# Minibinder variants against C. elegans R07B1.6

Target, uncharacterized protein R07B1.6 from Caenorhabditis elegans: MHLFFAHILAVSIVVRITDSCAATSGTTTTTIAPTTCTTCTTDLIGIVTGNDGDMTPTSAITADANGCSVITYTCERTPVVATDVVLITFYSDSQNPTDVGTENGVGTANVVMNCVNGQWVKEGIVINDVECQIIT

Starting binder: DSPKIKELFRKLVLIAGFFDSGIPYSLEQGMEYARFYLEVVRTLEKEIKKLSGAEKRFLKRPLEQFKWHFMRNKKFREAYSLVVQ

Predicted starting complex, target first:
């Protein structure tokens, strides 16, 4: 009686172990060649200048949970002026801005982009230019 | 640099924060903020129209960029379409 119960429970345990292993083993470590999501540099982003209120944003590159590069552009005066209205705009092509997006804030604003296949991407769009604008 | 115009732009930041926050809101709240957007934008356009030269150009462009920001937001467009009907 006890041995037959133990065999039935052992089969159930094996199935559950397989499910756990399948979840772990089924993850092909897509080492997306780490070079394709770690190779992005600030040089890939043009800074738009020459419009009234434009200034140079600062940037910082960090890593996400998968080790892929993330860039944050920050638009603010130095030191921060809490009454400024701030825009940071991102473009696929600043000369043809059909896919323009903008972040905004009071005193500061930022935009975050992910490195995907050697390109900076936000919301499914490859971003090539950034513009920081302050309404003082 | 008019304090009135700067405050109107800060109101646009506040309205953008409402739609961008991801915090759930009722259709009535969305429509209320869309009416506020219309009032602010209409007032900004009126005040900027009084300006000339570099100051007009300086303020006109960021207003258009805010408009584009709002129009890219689907939840804003849904509320806005009901307000302008």
């Amino acid at each position: 009686m006890h041995l037959f119960f133990a065999h039935i429970l052992a089969v159930s345990i094996v199935v559950r172990i397989t499910d756990s292993c399948a979840a772990t083993s089924g993850t092909t470590t897509t080492t997306i060649a780490p070079t394709t999501c770690t190779t992005c540099t600030t040089d890939l982003i043009g800074i738009v200048t020459g419009n009234d209120g434009d200034m140079t944003p600062t940037s910082a590159i960090t890593a996400d949970a998968n080790g892929c590069s993330v860039i944050t552009y920050t638009c603010e005066r130095t030191p921060v002026v809490a009454t400024d209205v701030v825009l940071i705009t991102f473009y696929s092509d600043s000369q043809n801005p059909t896919d323009v997006g903008t972040e905004n804030g009071v005193g500061t604003a930022n935009v975050v982009m992910n490195c995907v296949n050697g390109q900076w991407v936000k919301e499914g769009i490859v971003i090539n230019d950034v513009e920081c604008q302050i309404i003082t | 640099d008019s304090p009135k115009i700067k405050e109107l732009f800060r109101k646009l930041v506040l309205i953008a924060g409402f739609f961008d926050s991801g915090i759930p809101y009722s259709l009535e709240q969305g429509m209320e903020y869309a009416r506020f957007y219309l009032e602010v934008v209409r007032t900004l356009e009126k005040e900027i129209k009084k300006l000339s030269g570099a100051e007009k150009r300086f303020l006109k462009r960021p207003l258009e960029q805010f408009k584009w920001h709002f129009m890219r937001n689907k939840k804003f467009r849904e509320a806005y379409s009901l307000v302008v009907q």

All structures and outcomes here were predicted by a model, and none was measured.

## Helices 1 and 3 against the target's strands

Trial 1 made A16H in binder helix 1, which, per the model, probably lowered affinity relative to the starting design. Histidine, like alanine, only grazed target N104. Elsewhere, binder D20 came near the like-charged target E103 and binder Q65 lost its hydrogen bond to target T89, either of which may have contributed.

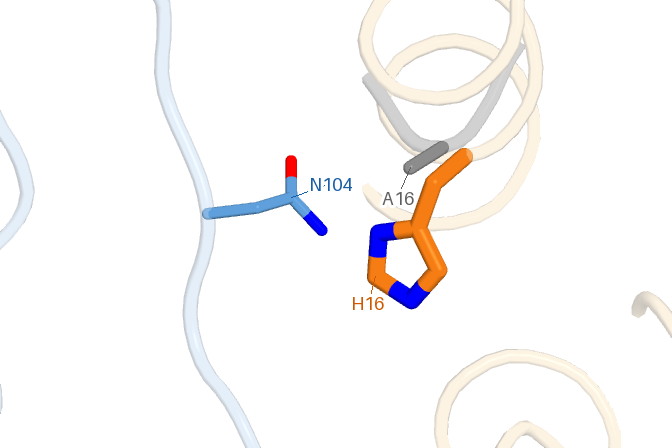
A16H beside target N104, with the old side chain gray, the new one orange and the target's residues blue. Dashes in these pictures mark polar contacts in a single prediction; the text goes by what most predictions agree on, which may be fewer bonds.

Trial 2 made R61V/P62M/H69T in helix 3, after which the target was predicted to be bound worse. Valine gave up arginine's salt bridge to target E131, hydrogen bond to Y91 and contact with N51. Methionine extended proline's contact with target I135 to L87 and Q133, while threonine still hydrogen-bonded to target T102. The lost polar contacts were a plausible cost, though no substitution was isolated.

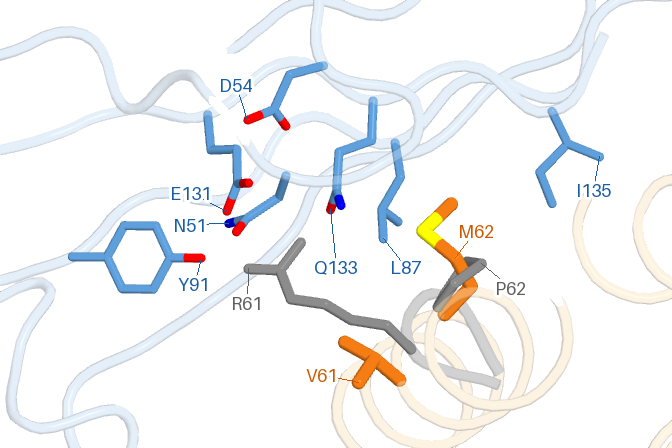
P62M and R61V with target N51, L87, Y91, E131, Q133 and I135.

Trial 3, P62K/Q65N/H69W, gave a binder computed to be far looser than the current lead. The original helix 3 residues had touched target I135 and L87 and hydrogen-bonded to T89, Q133 and the T102 backbone. The variant could not be placed reliably, so its contacts offered no explanation.

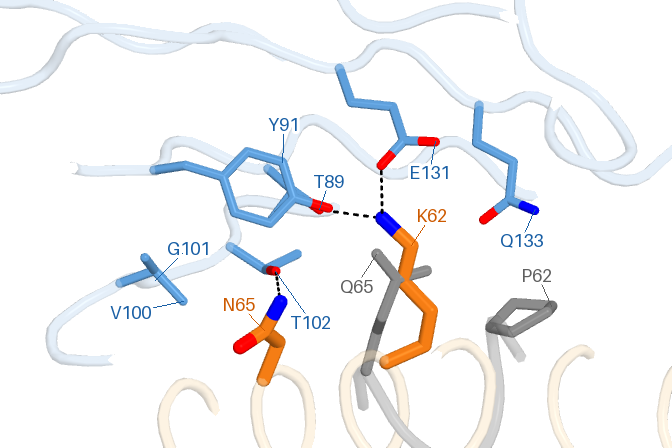
Q65N and P62K with target T89, Y91, T102, E131 and Q133.

In trial 4, the D1H/F66S/R72M variant bound far less favorably in the modelled complex. Binder D1 had made no lasting contact, but F66 had rested against target V85, L87 and N104, and R72 had hydrogen-bonded to the target's V100 backbone. No dependable binding arrangement emerged, possibly because both helix 3 attachments were changed at once.

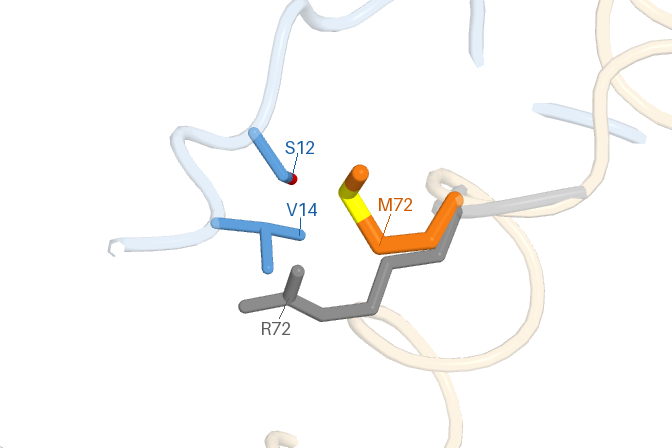
R72M with target S12 and V14, the old binder overlaid on the new pose.

Trial 5 made A16E, which was expected to come out about level with the current lead if tested. Glutamate reached from helix 1 to pack against and hydrogen-bond with target N104, which alanine had hardly met. It also lay near target E103, so charge repulsion may have offset the new bond.

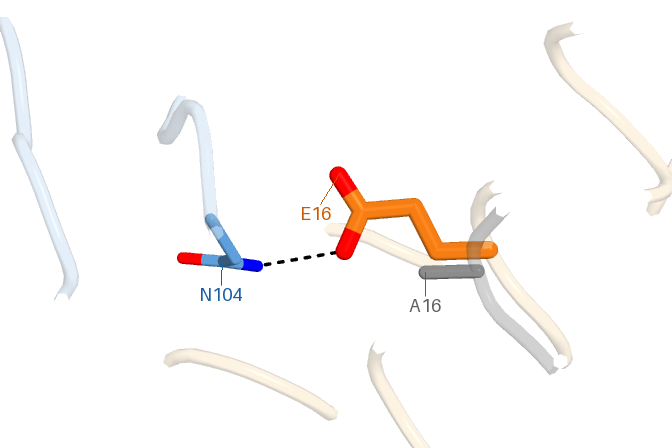
A16E beside target N104.

## The N-terminus and the patch around target V85, L87 and I135

Trial 6 made D1H alone, which by the model's estimate probably did not alter affinity. Histidine brushed target I135 and T136 from the binder's previously unengaged N-terminus. This suggested that the large drop in trial 4 had come from F66S, R72M or both.

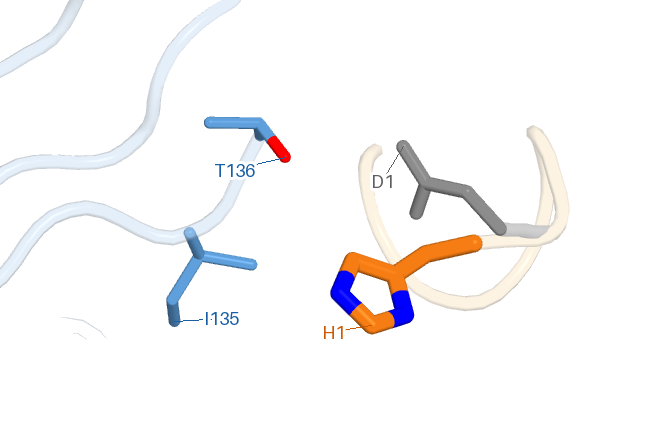
D1H with target I135 and T136, the old binder overlaid on the new pose.

Following F66H in trial 7, predicted binding was far worse, and the binder had no reliable placement. Phenylalanine had covered target V85, L87 and N104 from helix 3. Histidine is also aromatic but smaller and more polar, so this largely nonpolar patch appeared to need more than just a ring.

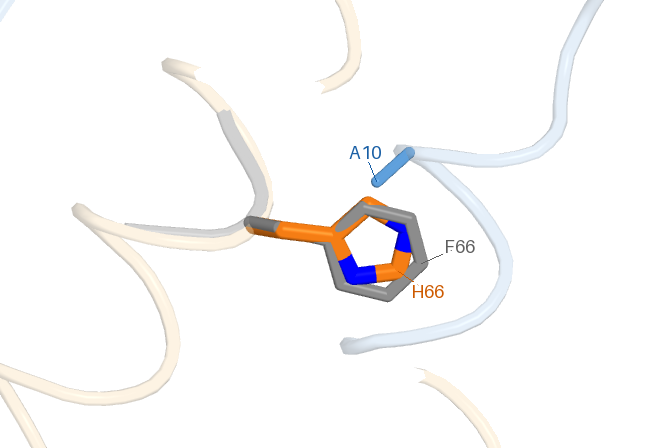
F66H with target A10, the old binder overlaid on the new pose.

Trial 8, P62Y, gave a binder predicted to be on par with the current lead. Where proline had met only target I135, tyrosine also lay against V85, L87 and Q133 and hydrogen-bonded to the V85 backbone. Binder K6 meanwhile lost a hydrogen bond to target T83, and binder R61 left target N51, perhaps cancelling the gain.

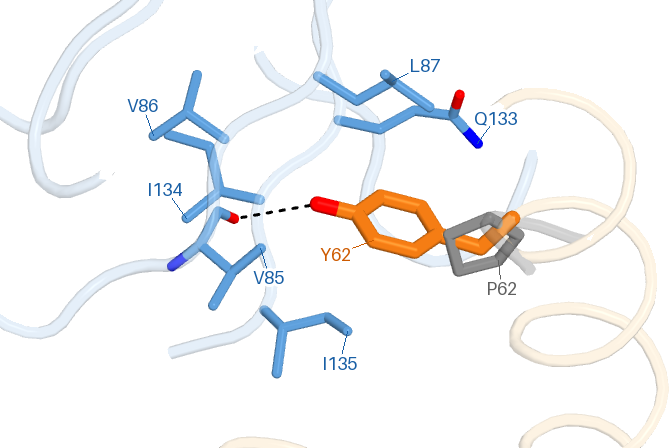
P62Y with target V85, L87, Q133 and I135.

## Polar surfaces at target N104 and E131

In trial 9, the A16L variant bound far less favorably in the computed complex. Leucine scarcely reached target N104, while binder K6, V13 and R61 lost contacts with target T83, V106 and Y91, respectively. Given the histidine and glutamate results, extra bulk here may have been tolerated only when it brought a hydrogen bond.

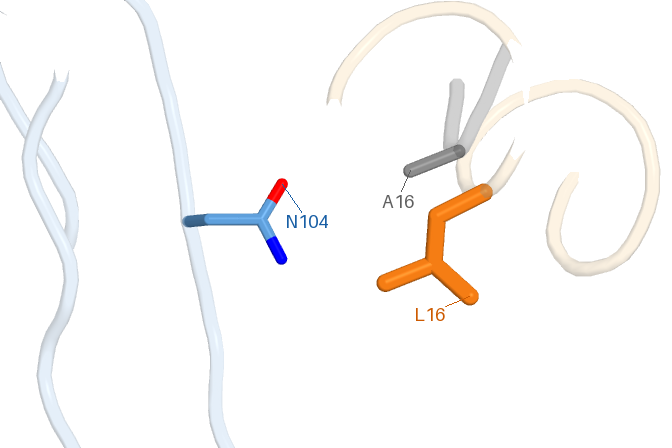
A16L beside target N104.

Trial 10 made Q65K in helix 3, which was expected to come out ahead of the current lead. Lysine kept glutamine's contact with target L87 and hydrogen bond to T89, and exchanged the bond to target Q133 for one to Y91 and a salt bridge with E131. Its long carbon chain and positive tip seemed well matched to a nonpolar surface beside an acid. Q65K was the first substitution carried forward.

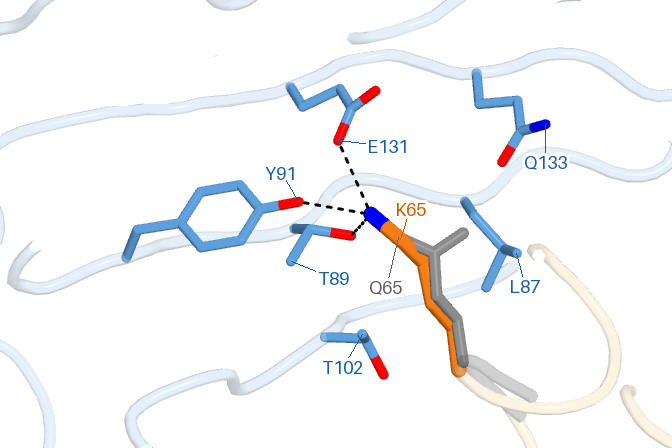
Q65K with target L87, T89, Y91, E131 and Q133.

Trial 11 made F58W/R61Y/F66L, which, per the model, probably lowered affinity sharply. Tryptophan kept target D52 and G53 and added I135. Tyrosine retained the hydrogen bond to target Y91 but lacked arginine's salt bridge to E131, and leucine held target L87 and N104 without reaching V85. Lost charge and thinner packing could both have mattered.

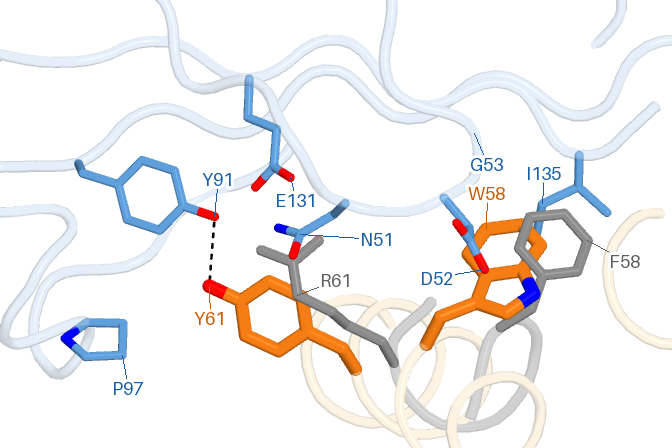
F58W and R61Y with target D52, G53, Y91, E131 and I135.

## The binder's periphery

After S81G in trial 12, the target was predicted to be bound about as well as by the current lead. Neither residue at this helix 4 position made sustained contact with the target. Glycine tends to destabilize helices, but no clear cost appeared this close to the chain's end.

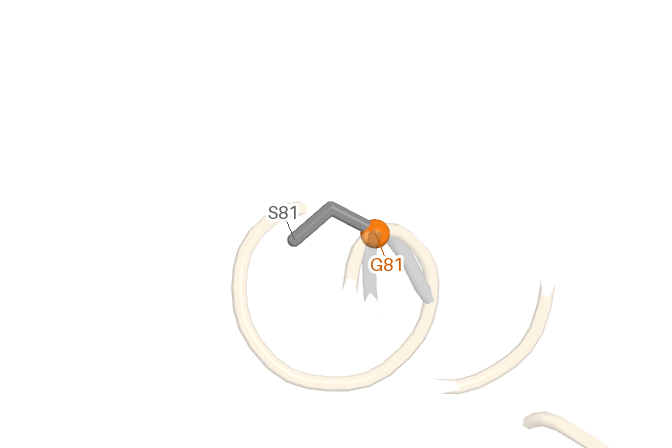
S81G, the old binder overlaid on the new pose, with no target residue near enough to draw.

Trial 13, D1V/Y33A/T43E, gave a binder computed to be slightly tighter. Valine settled against target I135 and T136, which aspartate had not engaged. In helix 2, A33 newly skimmed target I8, while position 43 stayed out of contact. Nonpolar packing at the terminus may have helped, but the binder also shifted and the credit could not be divided. All three substitutions joined the current lead.

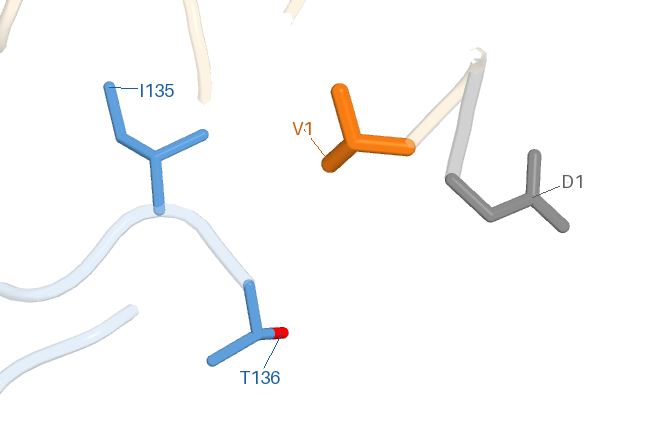
D1V with target I135 and T136, the old binder overlaid on the new pose.

## Helix 3 between target T102 and D52

In trial 14, the H69N variant bound about as favorably as the current lead in the modelled complex. Histidine had hydrogen-bonded to both the backbone and side chain of target T102. Asparagine kept the backbone bond and packed against the residue, which apparently sufficed. H69 was retained.

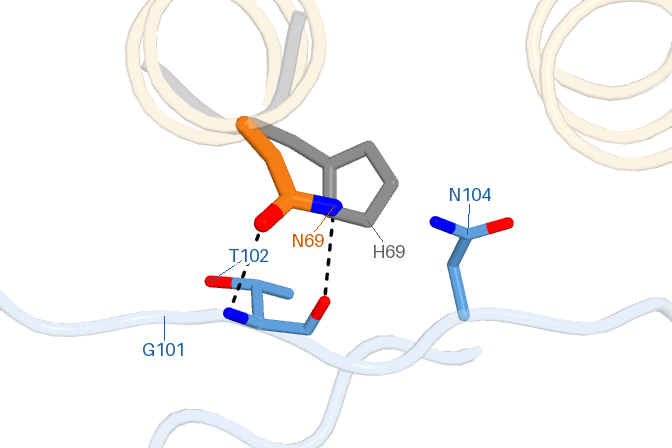
H69N with target G101, T102 and N104.

Trial 15 made F18N/F58N/P62T, which was expected to fall behind the current lead. Binder F18 in helix 1 had been contacting target I8, V11 and S12, and asparagine held none of them. Binder N58 kept target D52 but lost G53, while T62 hydrogen-bonded to target Q133 and stayed on I135. Removing two aromatic surfaces plausibly hurt, although the binder also moved.

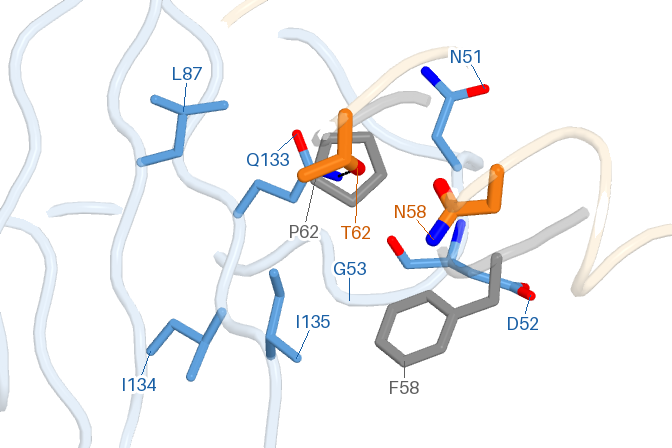
F58N and P62T with target D52, G53, Q133 and I135.

Trial 16 made P62M alone, which, according to the model, probably raised affinity slightly. Methionine added target L87 to proline's contacts with Q133 and I135. The binder shifted, bringing its L59 onto target I135 and separating its R61 from target N51 and E131. A flexible nonpolar chain may have suited this spot better than tyrosine's rigid ring, though that was tried on an earlier lead. P62M was carried forward, and now looked an unlikely cause of the drop in trial 2.

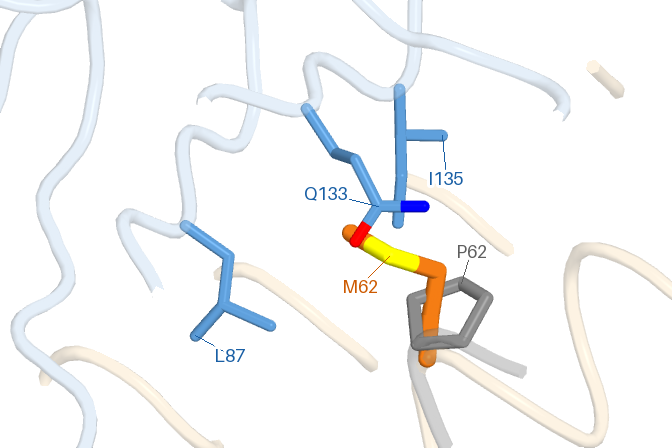
P62M with target L87, Q133 and I135.

## The shared face of helices 1 and 3

Following R10I/P24E/K65Q in trial 17, predicted binding was worse than the current lead's. Isoleucine lay against target V85 and V106 but lost arginine's hydrogen bond to the T83 backbone, and binder loop position 24 remained unengaged. Glutamine at 65 gave up target Y91 and the E131 salt bridge. That reversal of trial 10 probably explained at least part of the decline.

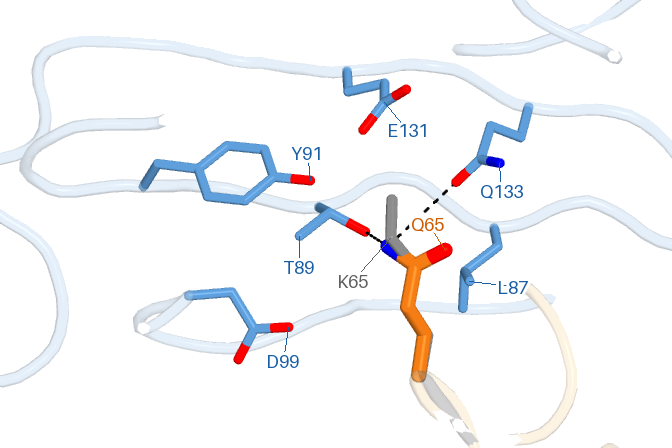
K65Q with target L87, T89, Y91, E131 and Q133, the old binder overlaid on the new pose.

Trial 18, V13Q/H69Y/R72Q, gave a binder predicted to be looser. Binder Q13 traded valine's packing along target N104 to V106 for contact with V85 and hydrogen bonds to N104 and the G105 backbone. Tyrosine touched target T102 without histidine's hydrogen bonds, and binder Q72 lost arginine's hold on target V100, G101 and E123. The new helix 1 bonds seemed not to repay these helix 3 losses, though the effects were not separated.

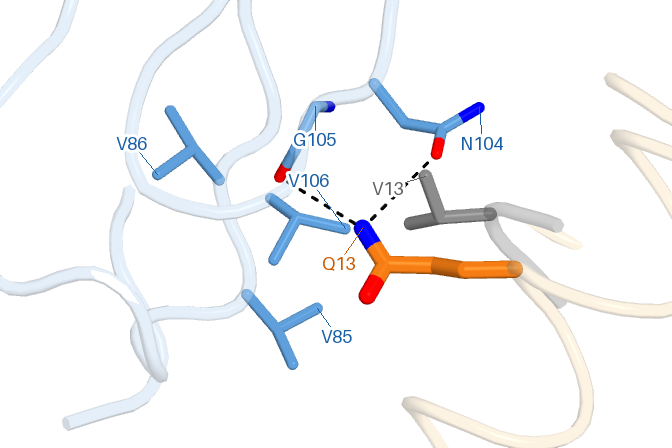
V13Q with target V85, N104, G105 and V106.

In trial 19, the F66S variant bound less favorably in the computed complex. Serine only grazed target L87, where phenylalanine had spanned V85, L87 and N104, and binder M62 also came away from L87. As with histidine, a smaller polar residue appeared unable to cover this patch.

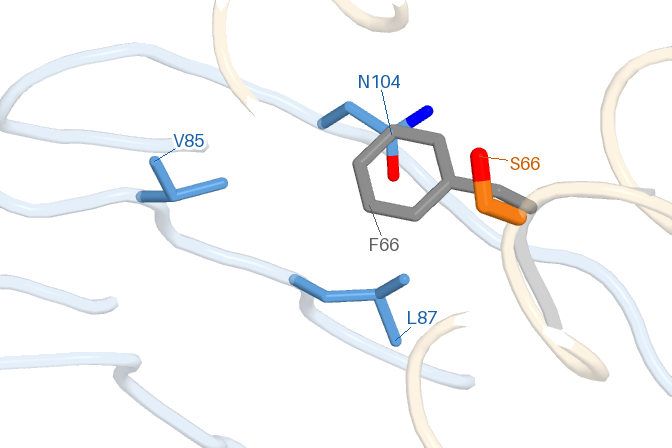
F66S with target V85, L87 and N104.

## The interface as a whole

The best design was the trial 16 lead, which carried D1V/Y33A/T43E/P62M/Q65K. It was predicted to bind far better than the starting design, and its interface was modelled with confidence.

Final binder: VSPKIKELFRKLVLIAGFFDSGIPYSLEQGMEAARFYLEVVRELEKEIKKLSGAEKRFLKRMLEKFKWHFMRNKKFREAYSLVVQ

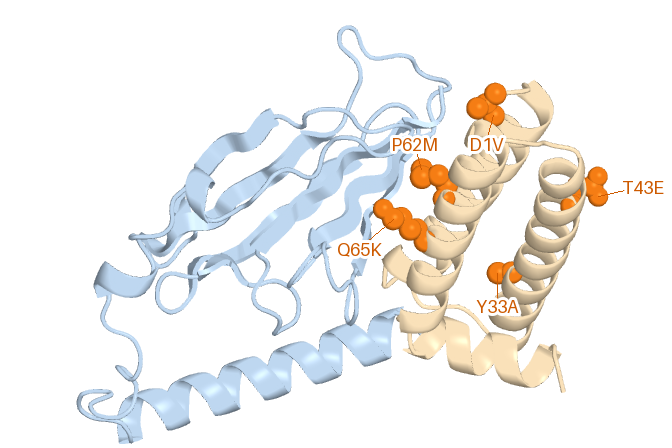
The final complex, with the target pale blue, the binder pale orange and side chains that differ from the start as orange spheres.

The predictions favored a binder that laid helix 3 across the target's strands, with a nonpolar center and polar contacts around it. The clearest preferences were phenylalanine at binder position 66, over target V85 and L87, and lysine at 65, reaching target T89, Y91 and E131. Methionine at 62 added a little by spanning target L87 and I135. At 69, histidine or asparagine could supply the hydrogen bond to the target's T102 backbone.

Other preferences rested on contacts or combined substitutions and were less certain. Basic residues at binder positions 6, 57 and 72 paired with target D84, D52 and E123, respectively, and binder R10 hydrogen-bonded to the target's T83 backbone. Nonpolar residues at binder positions 1, 9, 58 and 59 gathered around target I135, while binder V13 lay along target N104 to V106.

The predictions disfavored smaller polar residues at binder position 66, histidine or leucine at 16, and combinations that removed salt bridges or aromatic packing. They did not reward added contact for its own sake: glutamate at 16 and tyrosine at 62 both engaged more of the target without improving predicted binding.